Side-chain substitutions in a minibinder against YdgT

A tryptophan stands out on one face of the transcription modulator YdgT, sharing the site with tyrosines, isoleucines and charged side chains of both signs. Our 88-residue minibinder meets this surface with its second and third helices.

Target sequence: MTALDYLLKFRKVNNLDSLEKLYDHLNYSLTDDNDIINMYRAADHRRAELVSGGRLYDMGRVPKSVWRYVM

Starting binder sequence: SVGEIKATVREIESKVKALKGDPGANPDIVRQAETLLKALQKIVEMYAEAVAAHEAGEEGLDEYIEEWGQLIQRMMRMSRSLIRKARQ

This is the structural model for those sequences.
Amino acid sequence: MTALDYLLKFRKVNNLDSLEKLYDHLNYSLTDDNDIINMYRAADHRRAELVSGGRLYDMGRVPKSVWRYVM
Amino acid sequence: SVGEIKATVREIESKVKALKGDPGANPDIVRQAETLLKALQKIVEMYAEAVAAHEAGEEGLDEYIEEWGQLIQRMMRMSRSLIRKARQ
């Protein structure tokens, strides 16, 4: 699955607690390196959206300054 | 720096290899650490190439480098956490 495919899955939840539960499930179950990388990229992207008040960014378009708020 | 990241990843790799030989380590956690390490090694190589291109003057890489640098730091923290948990 692509990073965008995982991002669309993560956008079905709207808070960090729900995101981390879905992330934990996928992180336990995935075994393919490319799927894992794409899932991790999407999860960080969604964390950035949620700490920005739910603002949606296109993949690769998160402002550099936002990353200091992503834990 | 790329150099510091690569050194940390080599340390993590050494520790994961030691866990694979440890019958007292939790096998599910060791498997998770192995899977994460393989992904981390791939990302670090892609990151190193992007940093080298950026230092050579290629434009448009600032956001890529920031995003992937943050991801690498998270993956290194996760790896160290799994290594600690494997023997608990």

All structures and binding outcomes here are computed, not measured. Each mutant is built on the best design so far, called the reference, and compared with it.

We begin with binder E67, which lies in helix 3 against target W67. Hypothetically, would E67V make binding worse or better? Prediction: much worse. Valine still touches the tryptophan, but the binder shifts, and its E66 and Q70 lose their contacts. A short, branched side chain may be a poor stand-in for a long acidic one here.

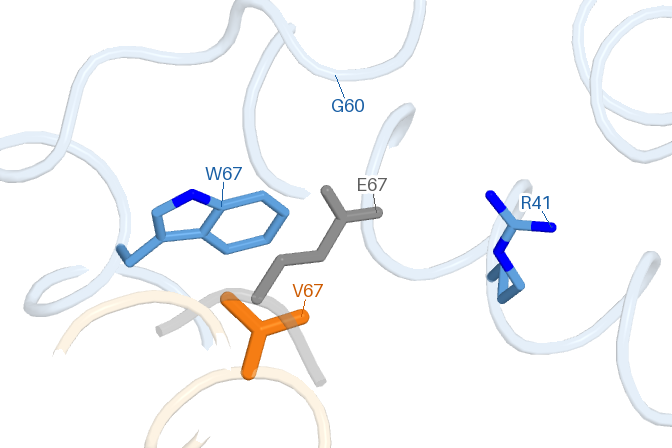
E67V, with the old side chain in gray, the new one in orange, and target R41, G60 and W67 in blue. Only one of the repeated predictions is pictured each time, with dashes for its possible hydrogen bonds; the text follows the consensus of the predictions, so the two can differ.

Binder R74, in helix 3, forms a salt bridge with target D44, lies against the like-charged target R47, and hydrogen-bonds to the backbone of target M71. Is R74G a better binder than the reference? Prediction: no, a far poorer one. No reliable bound arrangement emerges. Glycine can make none of these side-chain interactions and may also loosen the helix.

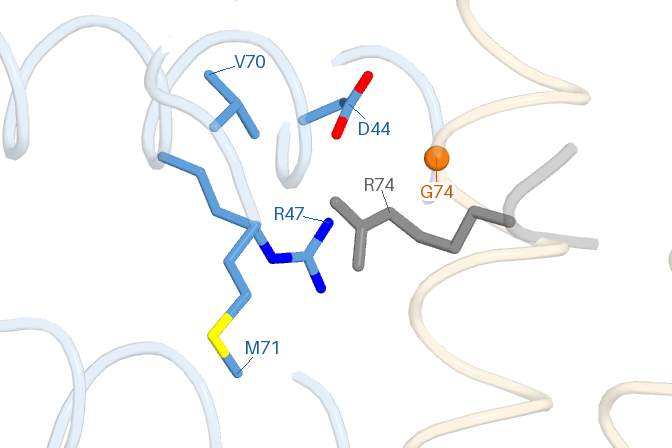
R74G beside target D44, R47, V70 and M71.

Now take V16I/E66A/E67D. Binder V16, in helix 1, has no stable target contact; in helix 3, E66 touches target K64 and W67, and E67 touches that same tryptophan. Should we expect affinity to rise or fall? Prediction: it falls sharply. Neither I16 nor A66 holds a contact, and D67 only grazes target G60, V62 and W67. Aspartate may be too short, though this mutant cannot separate the three effects.

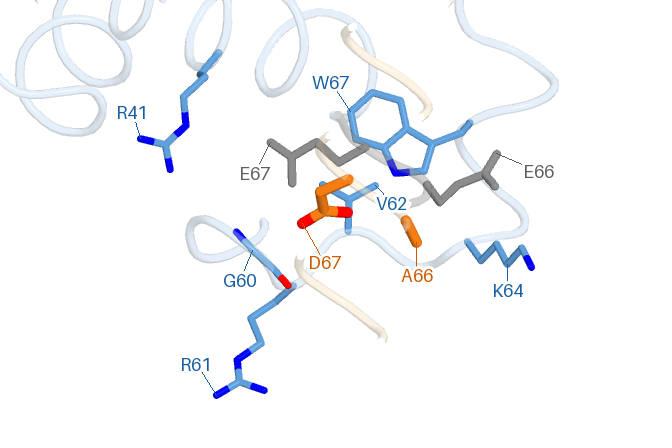
E67D and E66A with target R41, G60, R61, V62, K64 and W67.

Suppose we swap in E66A alone, trimming the glutamate that rests on target K64 and W67. Would that be an upgrade? Prediction: yes, and it becomes the reference. Alanine keeps the K64 contact, and binder Q70 gains a hydrogen bond to the backbone of target V70, although binder Q32 leaves target Y28. A small, helix-friendly residue may let its neighbors settle better. The preceding loss therefore probably involves E67D or V16I.

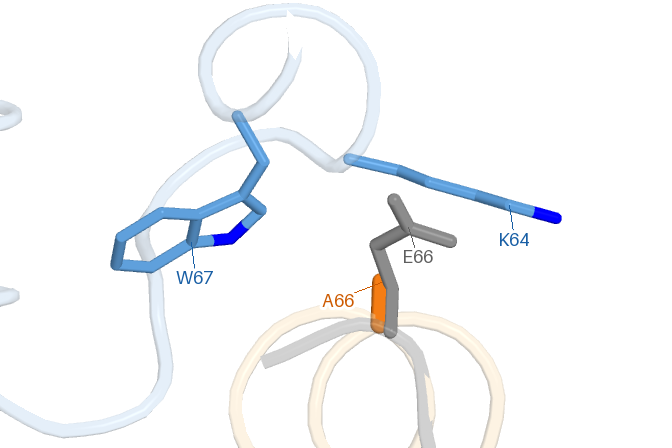
E66A beside target K64 and W67.

Binder A66 now touches only target K64. Is A66F likely to strengthen binding? Prediction: no, it probably weakens it greatly. Phenylalanine reaches both target K64 and W67, and new polar contacts form elsewhere, but binder Q70 loses its hydrogen bond. Both larger residues at position 66 lack that bond, suggesting that bulk here disturbs the neighboring fit.

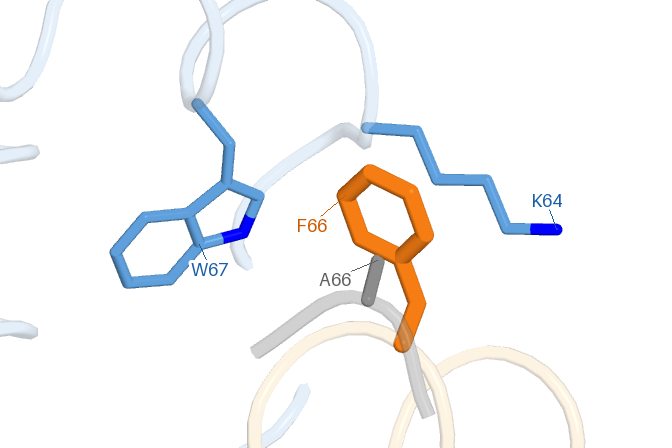
A66F beside target K64 and W67.

Consider R31D/L36Y/R74M. In binder helix 2, R31 has no steady contact and L36 leans on target Y40, while R74 in helix 3 engages target D44, R47 and M71. Is this mutant predicted to strengthen or weaken binding? Prediction: to weaken it severely. The binder finds no convincing placement. Losing the arginine's polar bonds is a plausible cause, but the other substitutions may contribute.

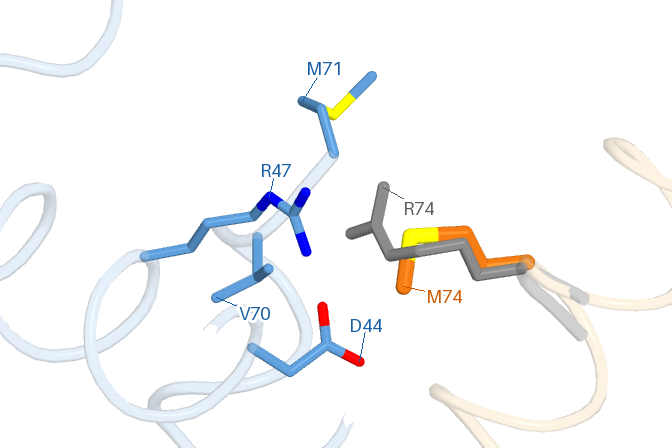
R74M, with the mutant laid onto the earlier design's pose, near target D44, R47, V70 and M71.

Binder E63, in helix 3, skims the target stretch from G60 to K64. Would reversing its charge with E63K make binding worse or better? Prediction: much worse. Lysine brushes only target G60, and among other rearrangements binder A66 leaves target K64 and binder Q70 loses its hydrogen bond. Repulsion from target R61 and K64 is a likely reason.

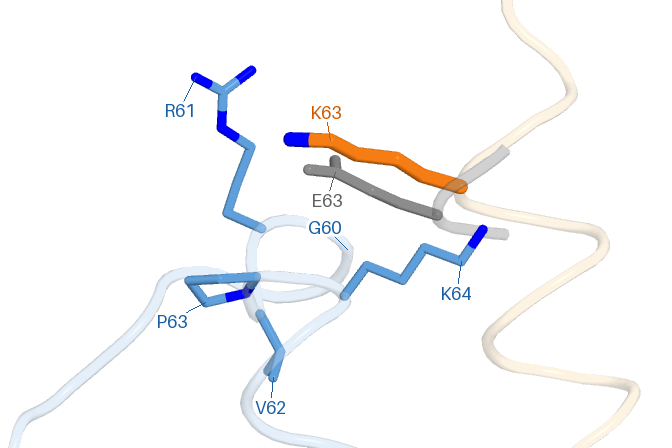
E63K alongside target G60, R61, V62, P63 and K64.

Binder L71, in helix 3, nestles against target Y40 and R41. Does L71A give a better binder than the reference? Prediction: no, a far poorer one. The complex has no dependable modelled geometry. Alanine probably leaves too little nonpolar surface to cover the tyrosine ring and the arginine's hydrocarbon stem.

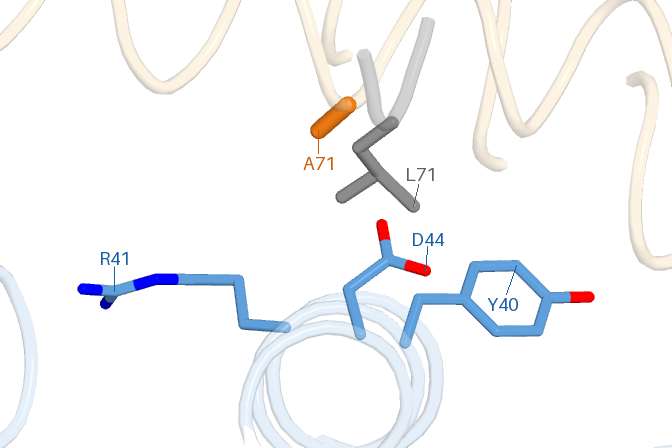
L71A with target Y40, R41 and D44.

Over in helix 2, binder T35 just reaches target I36. Is T35I expected to enhance or reduce affinity? Prediction: to enhance it, so T35I joins E66A in the reference. Isoleucine settles against target T31, and binder K42 gains a hydrogen bond to target N34. The larger, more hydrophobic side chain seems to fill this spot better.

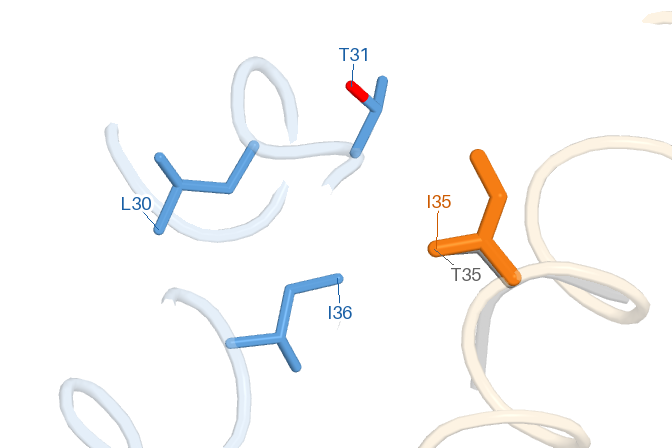
T35I near target L30, T31 and I36.

Return to binder E67, still resting on target W67. Suppose we put in E67W: is that an upgrade? Prediction: no, a major downgrade. No trustworthy binding position is found. With valine also faring badly, the position appears to need something glutamate offers, perhaps its charge and flexible reach.

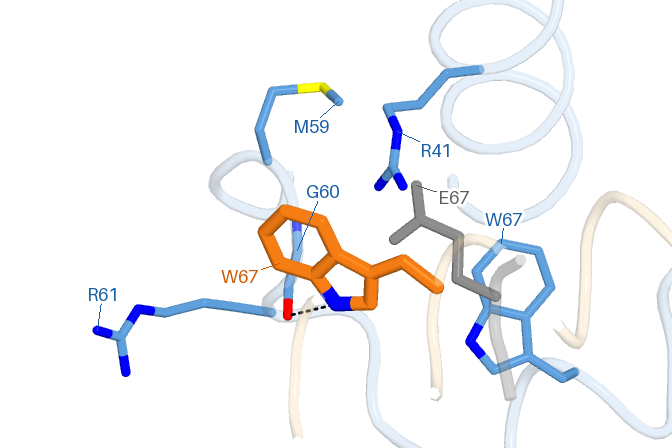
E67W with target R41, M59, G60, R61 and W67.

Next door, binder W68 lies against target R41. Is W68L likely to strengthen binding? Prediction: yes, and it is carried forward. Leucine makes only glancing contact with that arginine, but binder M46 now meets target I37, and binder E63 meets target R61. Removing the bulky ring may let the surrounding surfaces close together.

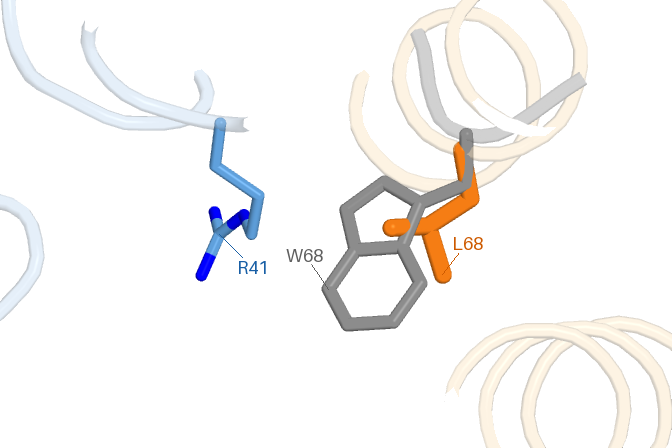
W68L beside target R41.

Binder K38, in helix 2, touches target D33. Is K38T predicted to strengthen or weaken binding? Prediction: neither, and the reference stays. Threonine scarcely reaches the aspartate, so the lysine's contact apparently contributes little, despite the opposite charges.

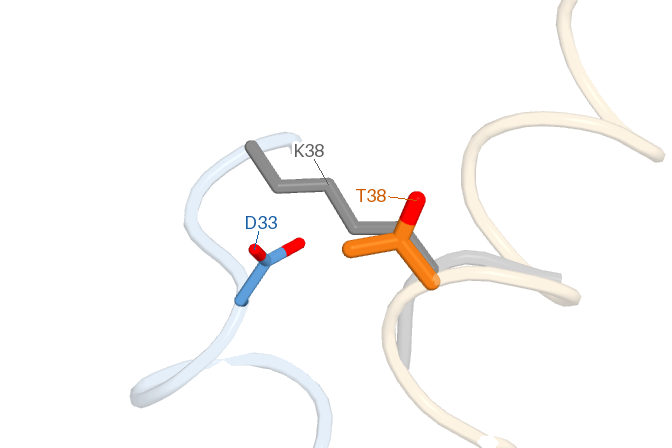
K38T beside target D33.

Binder D62, in helix 3, lightly brushes target K64. Hypothetically, would D62W make binding worse or better? Prediction: neither, so it is not kept. Tryptophan lies more fully against the lysine, but any gain in packing may be offset by losing a favorable charge.

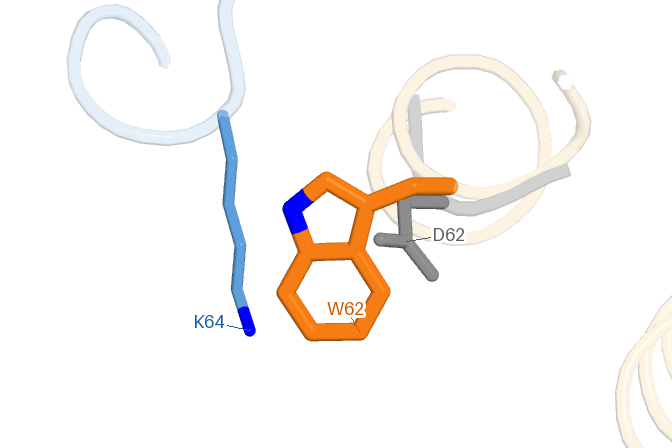
D62W beside target K64.

Now try R74M by itself, replacing the binder arginine that bonds to target D44 and the backbone of target M71. Is this version better than the reference? Prediction: no, it is a far poorer binder. The binder docks differently, with methionine against target Y40, R41 and D44. Length alone apparently cannot replace arginine's charged, hydrogen-bonding tip.

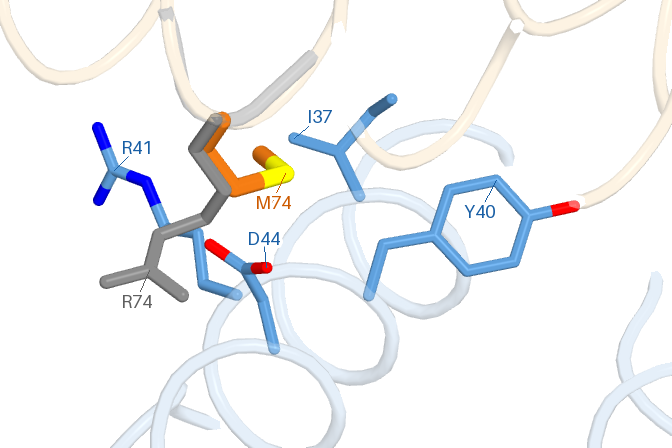
R74M, with the old binder laid onto the new pose, near target I37, Y40, R41 and D44.

R74N puts a polar amide in place of that same salt-bridging arginine. Should it enhance or reduce affinity? Prediction: reduce it greatly. Asparagine hardly reaches target D44 and M71, and binder M78 loses target Y40. Together with glycine and methionine, this suggests that position 74 needs both reach and positive charge.

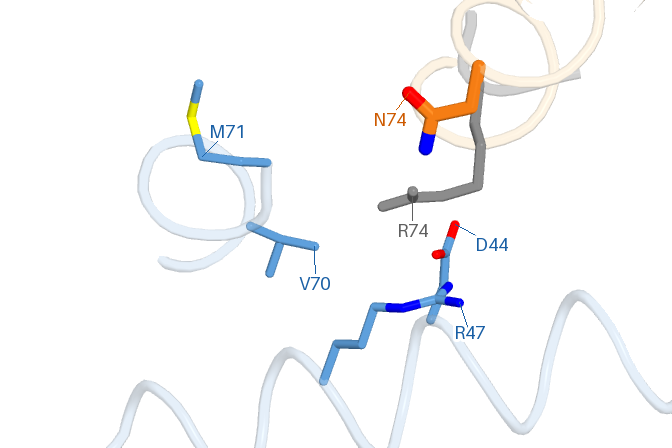
R74N with target D44, R47, V70 and M71.

Binder Q70, in helix 3, rests on target W67 and hydrogen-bonds to the backbone of target V70. Suppose we shorten it with Q70N. Is that an upgrade? Prediction: no, more of a wash, and glutamine stays. Asparagine keeps the tryptophan contact and bonds to target D44 instead, seemingly an even trade.

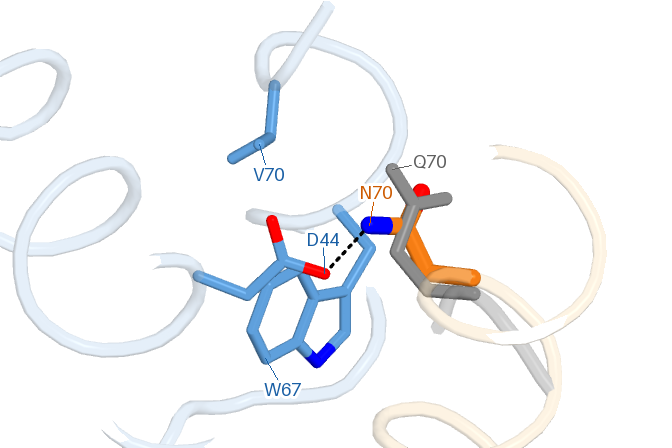
Q70N with target D44, W67 and V70.

L36A/Q70H/L71V changes that glutamine along with two binder leucines: L36, on target Y40, and L71, on target Y40 and R41. Is it likely to strengthen binding? Prediction: yes, and all three enter the reference. Alanine has no lasting contact. Histidine touches target W67 and V70, hydrogen-bonding to both target D44 and the V70 backbone. Valine keeps its predecessor's partners and adds target D44. Histidine may help by combining the bonds that glutamine and asparagine make separately, but no substitution can be credited alone.

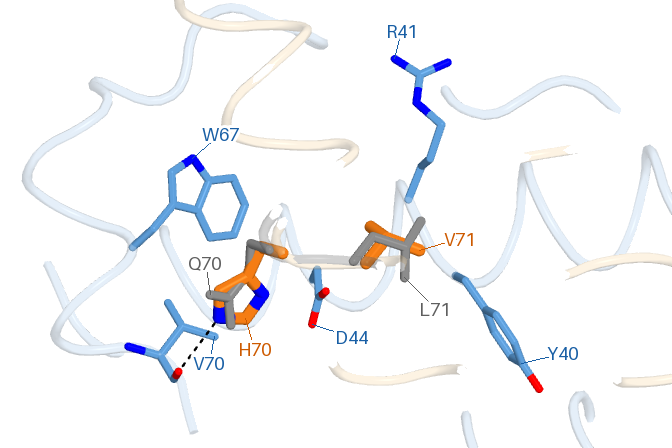
Q70H and L71V with target Y40, R41, D44, W67 and V70.

Binder Y64, in helix 3, lies against target R41. Is Y64W predicted to strengthen or weaken binding? Prediction: it stays about the same, and tyrosine is retained. Tryptophan keeps the contact, though binder L68 and M78 lose theirs with target R41 and Y40, respectively. Either aromatic ring seems an adequate partner for the arginine.

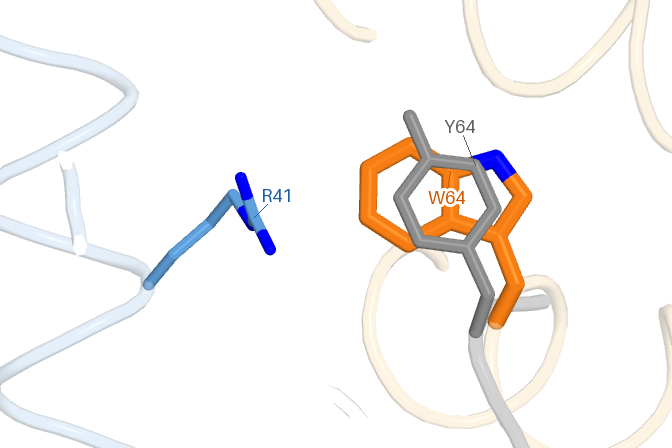
Y64W beside target R41.

Consider K42M/H70L/V71K. Binder K42, in helix 2, forms a salt bridge with target D33, hydrogen-bonds to target N34 and touches target I37. Binder H70 bonds to target D44 and V70, while binder V71 sits against target Y40, R41 and D44. Would these substitutions make binding worse or better? Prediction: much worse. No credible docking results. Removing polar bonds while placing a charge near target R41 could explain this, but the effects cannot be separated.

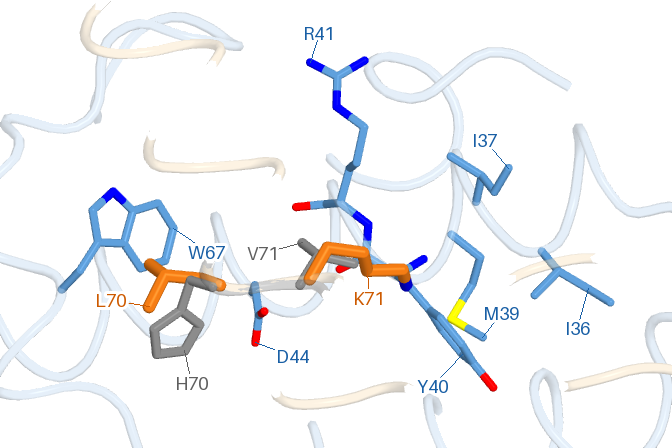
V71K and H70L, with the mutant laid onto the earlier design's pose, near target residues including Y40, R41, D44 and W67.

The best design overall carries T35I/L36A/E66A/W68L/Q70H/L71V. It is predicted to bind far better than the start, with a confidently modelled interface.

Final binder sequence: SVGEIKATVREIESKVKALKGDPGANPDIVRQAEIALKALQKIVEMYAEAVAAHEAGEEGLDEYIAELGHVIQRMMRMSRSLIRKARQ

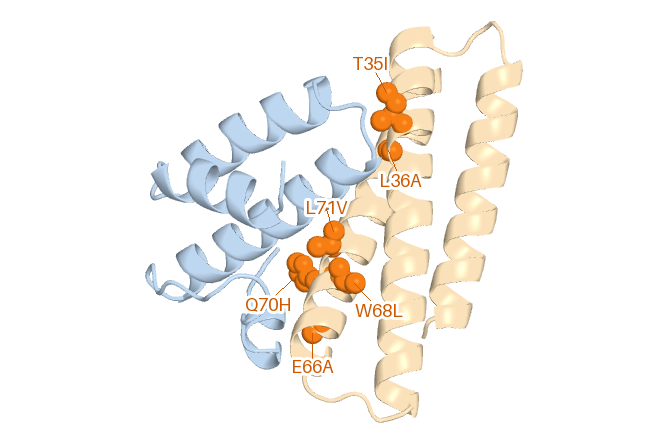
The final complex, with the target in pale blue, the binder in pale orange, and side chains that differ from the start as orange spheres.

So what does this target want? The predictions favor arginine at binder position 74, reaching target D44 and the backbone of target M71. They favor glutamates at binder positions 63 and 67, which in the final model form salt bridges with target R61 and R41, respectively. Binder position 70 suits a hydrogen-bonding side chain beside target W67, and position 71 a medium-sized hydrophobic one, leucine or valine, against target Y40 and R41.

Around this core, the predictions prefer alanine at binder position 66, leucine over tryptophan at 68, and isoleucine over threonine at 35. Binder K42 pairs with target D33, binder I43 and M46 cover target I37, and binder M75 and M78 cover target Y40, though none of these is tested alone. The predictions argue against replacing binder R74 or E67, reversing the charge at 63, adding bulk at 66, or shrinking 71 to alanine.